Q: The target is a carrier domain-containing protein from Phyllobacteriaceae: MHLDKTHAVRAALSDLLIERGQSPHFGDTDSLFDSGRLDSLAAVKLLMMLESEFGLDLSDPDFEIARIDSLAAILDLVGEGAPA

The starting binder is an antibody Fv: VH: QVQLVQSGAEVKKPGASVKVSCKASGYTANVNFIHWVRQAPGQGLEWMGRIYLSVFLLKYAPRLQDRVTMTRDTSTSTVYMELSSLRSEDTAVYYCARDAYDEYDTYTGMAYWGQGTTVTVSS VL: DVVMTQSPLSLPVTLGQPASISCKSSQSLQFDDDDNGLNWFQQRPGQSPRRLIYKASNRSSGVPDRFSGSGSGTDFTLKISRVEAEDVGVYYCMQDRQWPFTFGQGTRLEIK

Backbone model:
């Protein structure tokens, strides 16, 4: 529903994928980190972007990489409107 | 329906700076990368970098990164490219260009182009 | 930087005849999903560039079907099945596989 947030996250993922020589094209539920398309450096960059642009709380000690492993998961994490 | 409208021609002296604007309009104006590409007279195209309008995402071509600054104003859907320490070799037409987006392809290469801005650097 | 090399640099063509432009990259443009980060642009005299082809073979909206792209890896081709007068201009390939994005030097198509 929040078109700007979804597109911005896809744009950030595109930049990170290109940096690693990976295809910037992916479906909403495609695994990005568990698949090895992105690495731990990309995860740090993504989390920093999510914090700075969408207020993600990086101090959460229970954070797991699975919570950012797909576009859909990332959008859930950053507090998009309720899932359909 | 997508339009990119650029600021007018500029004449500058060596050592000066130039700032070119590109205003995006249409349905998805703020949710795209805007690229800057220049073309010296009678020459080919050189990619200078890209910037995303609604959030901070920015990549410069390494050859120009010391002299180019790209900024954005989301409220007017406008991006700016500033090139400093101008040289005669910077004389070119400067284009902005916007990627296309679809659900499965985040961004596809410079689908829509502005009209170009001629920058002339002469002593 | 990935070097993009086009051939020929000048392409005189008889109206109604086919045309073919080659683009070679110094590194593979193929992604892990078999797509290629290779695009084709047309610049008519006095105009801004116009994208014709993206991801090696996909025609942009509004581009006539006489234009087609093919190839993968390091070797790519743009074909015009039947050249029309409006096709006069310079054609560029461009790679968006890796930073920085780079263009070929251009192929000038002229009607002879």

How does it sit on the target?

A: The complexes are modeled, and every binding outcome is a prediction drawn from them, not a measurement. Numbering is sequential along each chain, not by an antibody scheme.

Heavy F33, Y52, V55 and L57 cover a helical patch around target A8, A11 and A12. Heavy R50 and K59 form salt bridges with target D15 and E19, respectively. Light W99 rests against target I18 and E19, while other light residues meet the target loop from G21 to H25.

Q: What comes of heavy F to H at position 56 with heavy D to T at position 105?

A: F56 hydrogen-bonds to target E53 through its backbone, and D105 has no steady contact. The pair is predicted to bind more weakly than the start, which remains the current lead. H56 keeps the bond, T105 grazes target R10, and heavy V55 loses target M49. Neither mutation can be blamed alone.

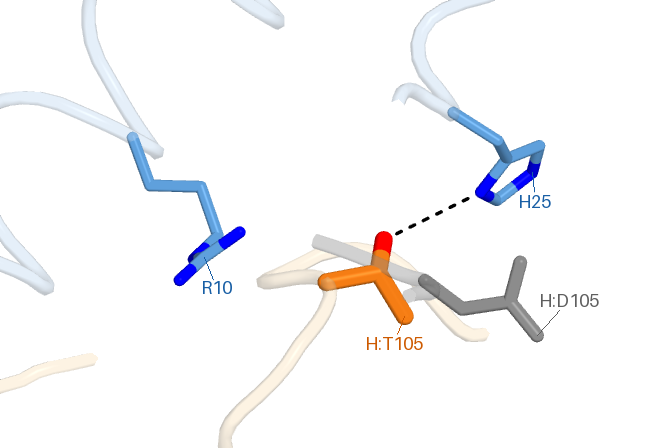
Heavy D to T at position 105 near target R10 and H25, with the old side chain gray, the new one orange and target residues blue. Each close-up shows one of several predicted models, with close polar atoms joined by dashes; the discussion ignores those that don't recur across predictions.

Q: And heavy D to A at position 105 alone?

A: Again the aspartate has no steady partner. Predicted binding is about the same, so the start stays. A105 brushes target R10, and heavy Y101 and Y107 gain hydrogen bonds to target H7. The charge seems dispensable in this design.

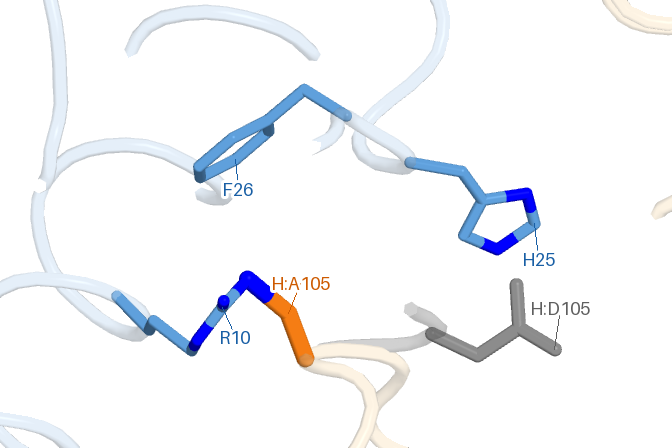
Heavy D to A at position 105, with target R10, H25 and F26.

Q: What about heavy T to V at position 106?

A: T106 just reaches target P24 and H25. The prediction hardly moves, and threonine stays. The similarly sized valine skims target R10, suggesting that the hydroxyl contributes little at this stage.

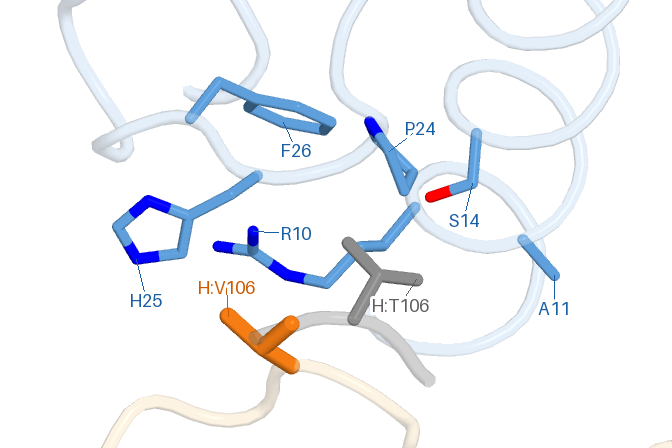
Heavy T to V at position 106, with target R10, P24 and H25.

Q: On the light chain, what of F to Y at position 31 with D to E at position 33?

A: F31 lies along target Q22, S23 and P24, and D33 hydrogen-bonds to S23. Predicted binding is similar, so neither mutation is kept. Y31 preserves the packing while E33 disengages. New hydrogen bonds, from light D35 to target S23 and H25 and from heavy Y101 to target H7, may compensate.

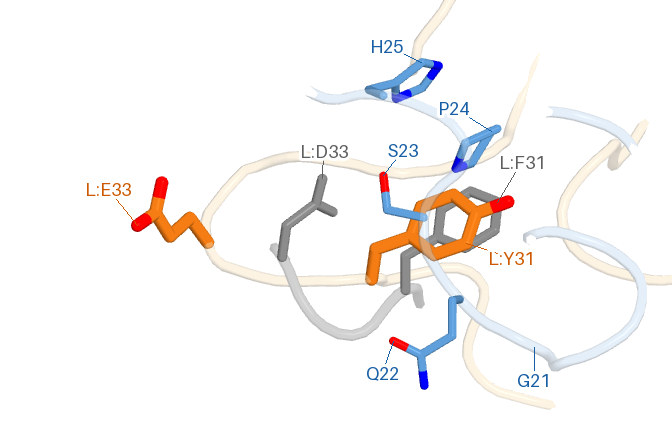
Light F to Y at position 31 and D to E at position 33, with target G21 through H25.

Q: How about heavy E to P at position 103 with light W to F at position 99?

A: E103 has no lasting contact, and W99 touches target I18 and E19. This variant is predicted to bind more tightly and becomes the current lead. F99 keeps I18, and P103 grazes target H7 and R10. Heavy Y52 trades its bond to the H7 backbone for packing and another hydrogen bond with that residue. The heavy D102 backbone also bonds to H7, while heavy F33 loses target D15. Proline may stiffen its loop favorably, but this trial cannot separate the mutations.

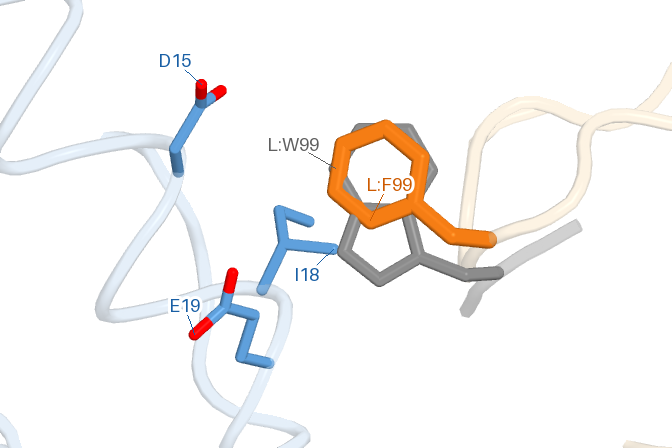
Light W to F at position 99, with target D15, I18 and E19.

Q: What does light K to P at position 55 do?

A: K55 only skims target H25. The variant is predicted to bind much like the current lead and is set aside. P55 makes no steady contact and light D33 loses a hydrogen bond to H25, so both contacts appear expendable.

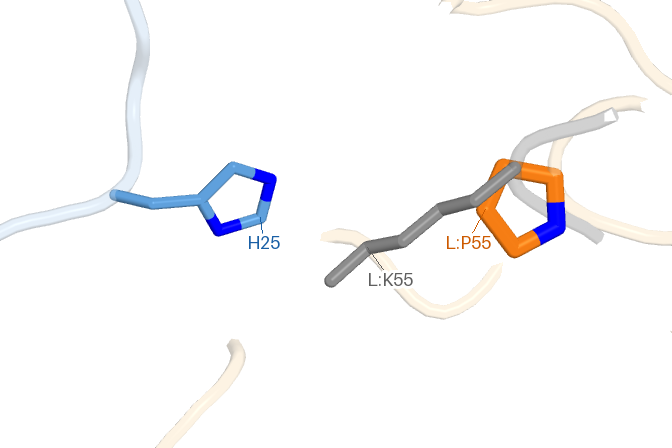
Light K to P at position 55, with target H25.

Q: And heavy Y to E at position 101?

A: Y101 leans on target H7. Predicted binding is essentially unchanged, and tyrosine stays. E101 finds no partner, and heavy Y52 and D102 lose their H7 contacts. Heavy F33 regains target D15, which may partly offset this.

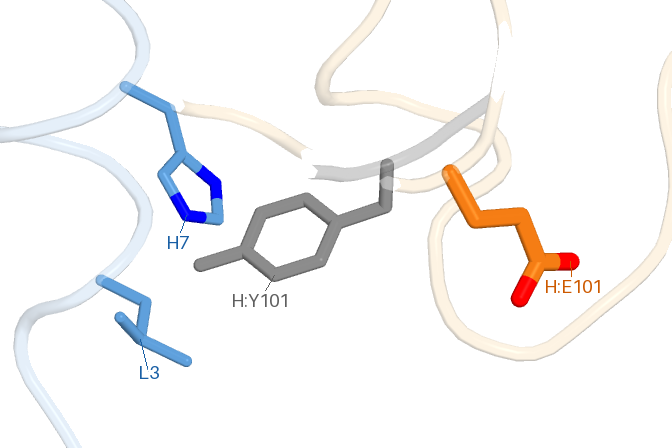
Heavy Y to E at position 101, with target L3 and H7.

Q: What follows from heavy V to I at position 31 with heavy K to D at position 59?

A: V31 sits against target D4, and K59 pairs with target E19. The variant is predicted to bind far more weakly and is dropped. Its placement is too uncertain to read contacts from. Aspartate probably turns a salt bridge into repulsion, though the bulkier isoleucine could contribute.

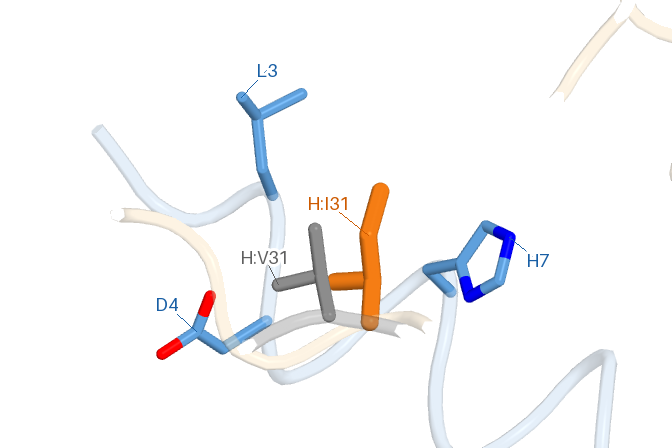
Heavy V to I at position 31, laid onto the earlier design's pose, with target L3, D4 and H7.

Q: What about heavy S to D at position 54?

A: S54 has marginal contact with target E53. The prediction is about level, so serine remains. D54 rests against target L3, where a charged group probably gains little from a nonpolar neighbor.

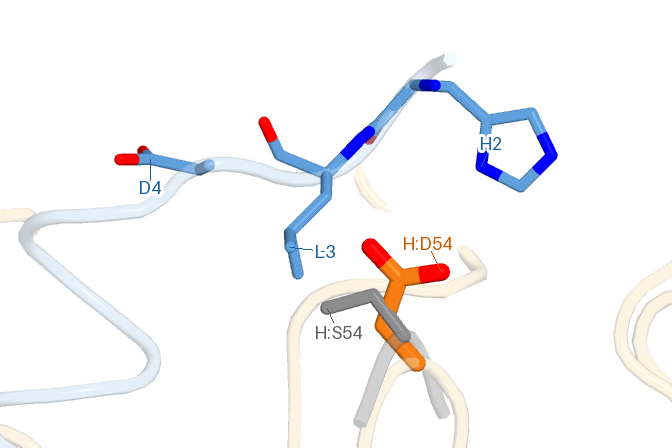
Heavy S to D at position 54, with target H2, L3 and D4.

Q: And heavy D to G at position 105?

A: In the current lead, D105 hydrogen-bonds to target H25. The glycine variant is predicted to bind more weakly and is discarded. G105 grazes target R10, and heavy Y52 and D102 lose target H7, although heavy F33 gains target D15 and light F31 gains target Q22. Since alanine is tolerated in the starting design, glycine's flexibility may matter more than the missing charge.

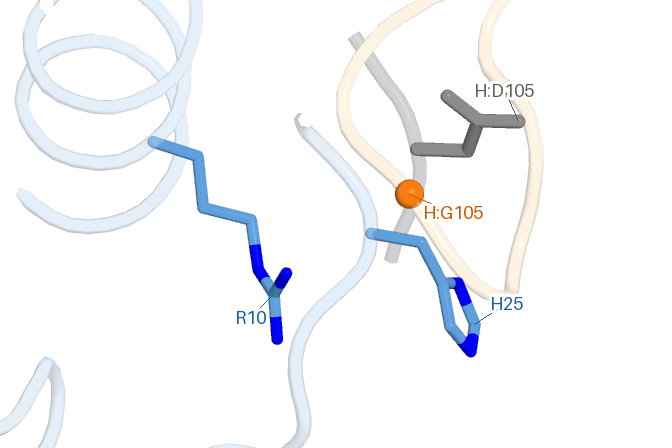
Heavy D to G at position 105, with target R10 and H25.

Q: How does heavy L to V at position 57 fare with heavy Y to Q at position 104?

A: L57 covers target A11, A12 and M49, while Y104 brushes target R10. Weaker binding is predicted, so the current lead stands. V57 touches target A12 and D15, and Q104 just reaches target R10 and D28. Valine may be too short to span the nonpolar patch, though its effect is not isolated.

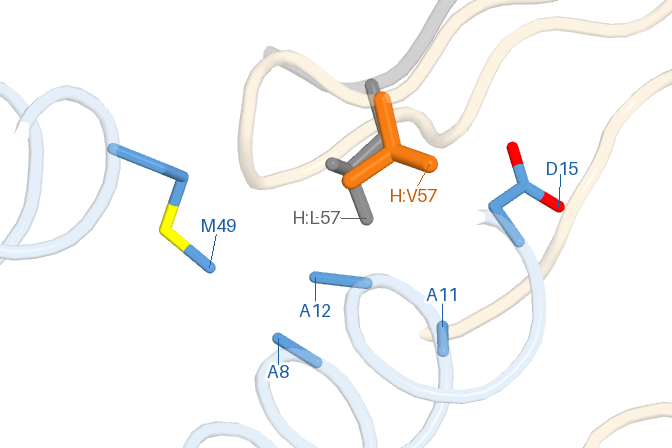
Heavy L to V at position 57, with target A11, A12, D15 and M49.

Q: What of heavy Y to F at position 107?

A: Y107 nestles against target S14, I18 and P24. With phenylalanine the design is predicted to bind more tightly, and it becomes the current lead. The contacts are unchanged and do not explain the gain. Perhaps this largely nonpolar site suits a ring with no hydroxyl to bury.

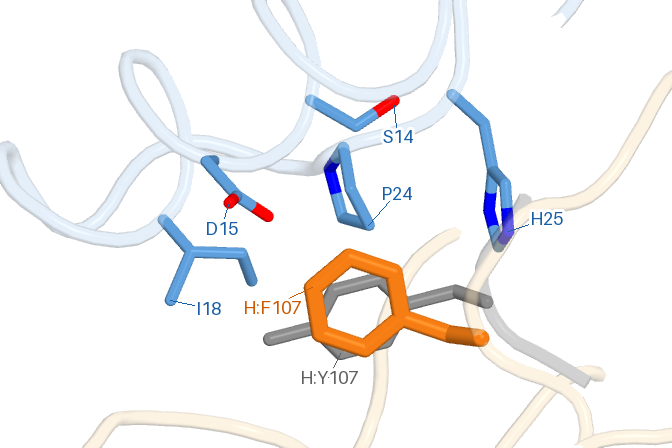
Heavy Y to F at position 107, with target S14, I18 and P24.

Q: And light N to Y at position 36?

A: N36 has no steady target contact. Tighter binding is predicted, and the mutation is carried forward. Y36 has no steady contact either, but heavy D105 and light D35 gain hydrogen bonds to target H25. The ring may act indirectly by positioning these loops.

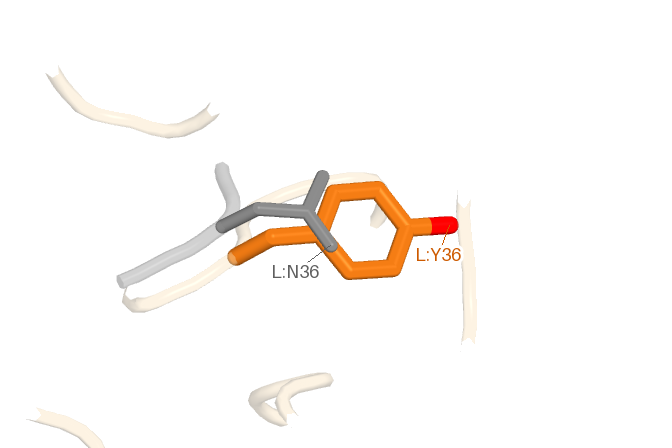
Light N to Y at position 36, with no target residue close enough to draw.

Q: What does heavy F to Y at position 33 do?

A: F33 sits on target A11. Predicted binding stays about the same, so phenylalanine remains. Y33 keeps A11 and adds a hydrogen bond to target D15, which may merely repay the cost of displacing water.

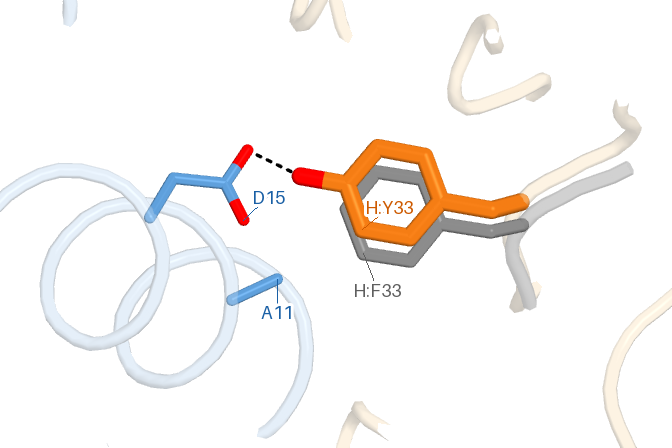
Heavy F to Y at position 33, with target A11 and D15.

Q: How about light F to V at position 99?

A: F99 now presses against target D15 and I18. This variant is predicted to bind more weakly and is not kept. V99 loses both contacts, and light F31 loses target H25. Valine is probably too small to reach where either aromatic ring does.

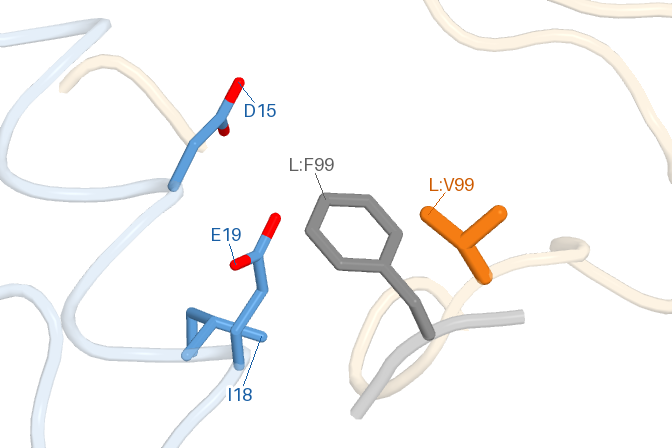
Light F to V at position 99, with target D15, I18 and E19.

Q: What comes of heavy Y to N at position 52 with heavy L to W at position 57?

A: Y52 hydrogen-bonds to target H7 and covers H7, A8 and A11, while L57 meets target A11, A12 and M49. The pair is predicted to bind more weakly, leaving the current lead in place. N52 only grazes A8 and A11. W57 spreads over target A12, D15, L16, K45 and M49, hydrogen-bonding to D15. Heavy D105 and light F31 lose target H25, and heavy T106 loses target R10. Removing the tyrosine may cost more than tryptophan adds, or tryptophan's bulk may shift the binder.

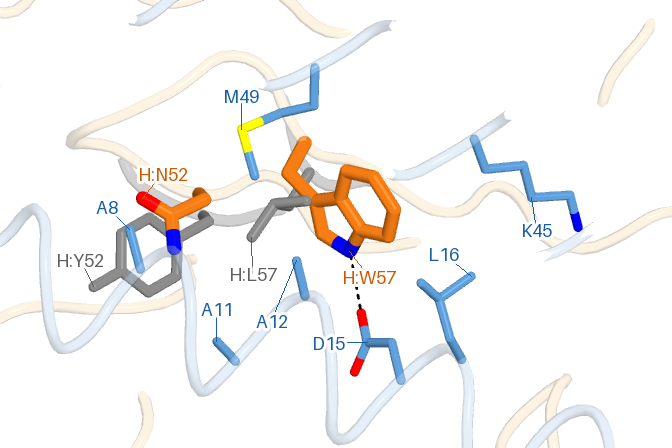
Heavy L to W at position 57 and Y to N at position 52, with target A8, A11, A12, D15 and M49.

Q: Which design is best overall?

A: It carries heavy E to P at position 103 and Y to F at position 107, plus light N to Y at position 36 and W to F at position 99. Its interface is confidently modeled, and it is predicted to bind far more tightly than the start.

Its sequence is: VH: QVQLVQSGAEVKKPGASVKVSCKASGYTANVNFIHWVRQAPGQGLEWMGRIYLSVFLLKYAPRLQDRVTMTRDTSTSTVYMELSSLRSEDTAVYYCARDAYDPYDTFTGMAYWGQGTTVTVSS VL: DVVMTQSPLSLPVTLGQPASISCKSSQSLQFDDDDYGLNWFQQRPGQSPRRLIYKASNRSSGVPDRFSGSGSGTDFTLKISRVEAEDVGVYYCMQDRQFPFTFGQGTRLEIK

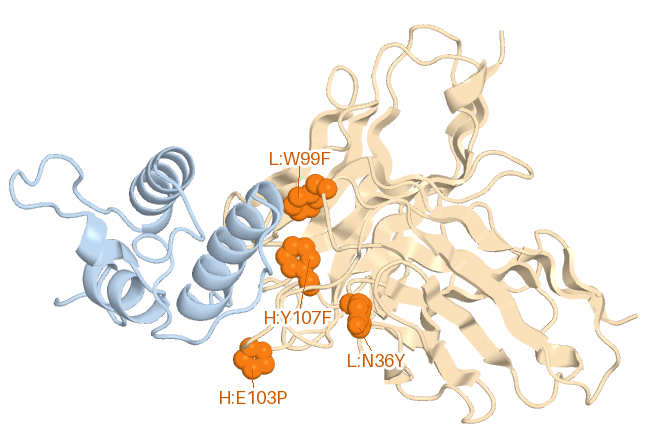
The final complex, with the target pale blue, the binder pale orange and side chains that differ from the start as orange spheres.

Q: What does this target want from a binder?

A: The predictions favor aromatic and nonpolar cover over target A8, A11 and A12, from heavy F33, Y52 and L57, and positive charges at heavy positions 50 and 59 facing target D15 and E19. Around target I18 they favor phenylalanine at heavy position 107 and an aromatic ring at light position 99. Light Y36, and possibly heavy P103, seem to support loops that hydrogen-bond to target H25 and H7.

They disfavor glycine at heavy position 105 and valine at light position 99. Paired mutations also caution against an acid at heavy position 59, shrinking heavy Y52 or resizing heavy L57. An extra hydrogen bond does not by itself ensure tighter predicted binding.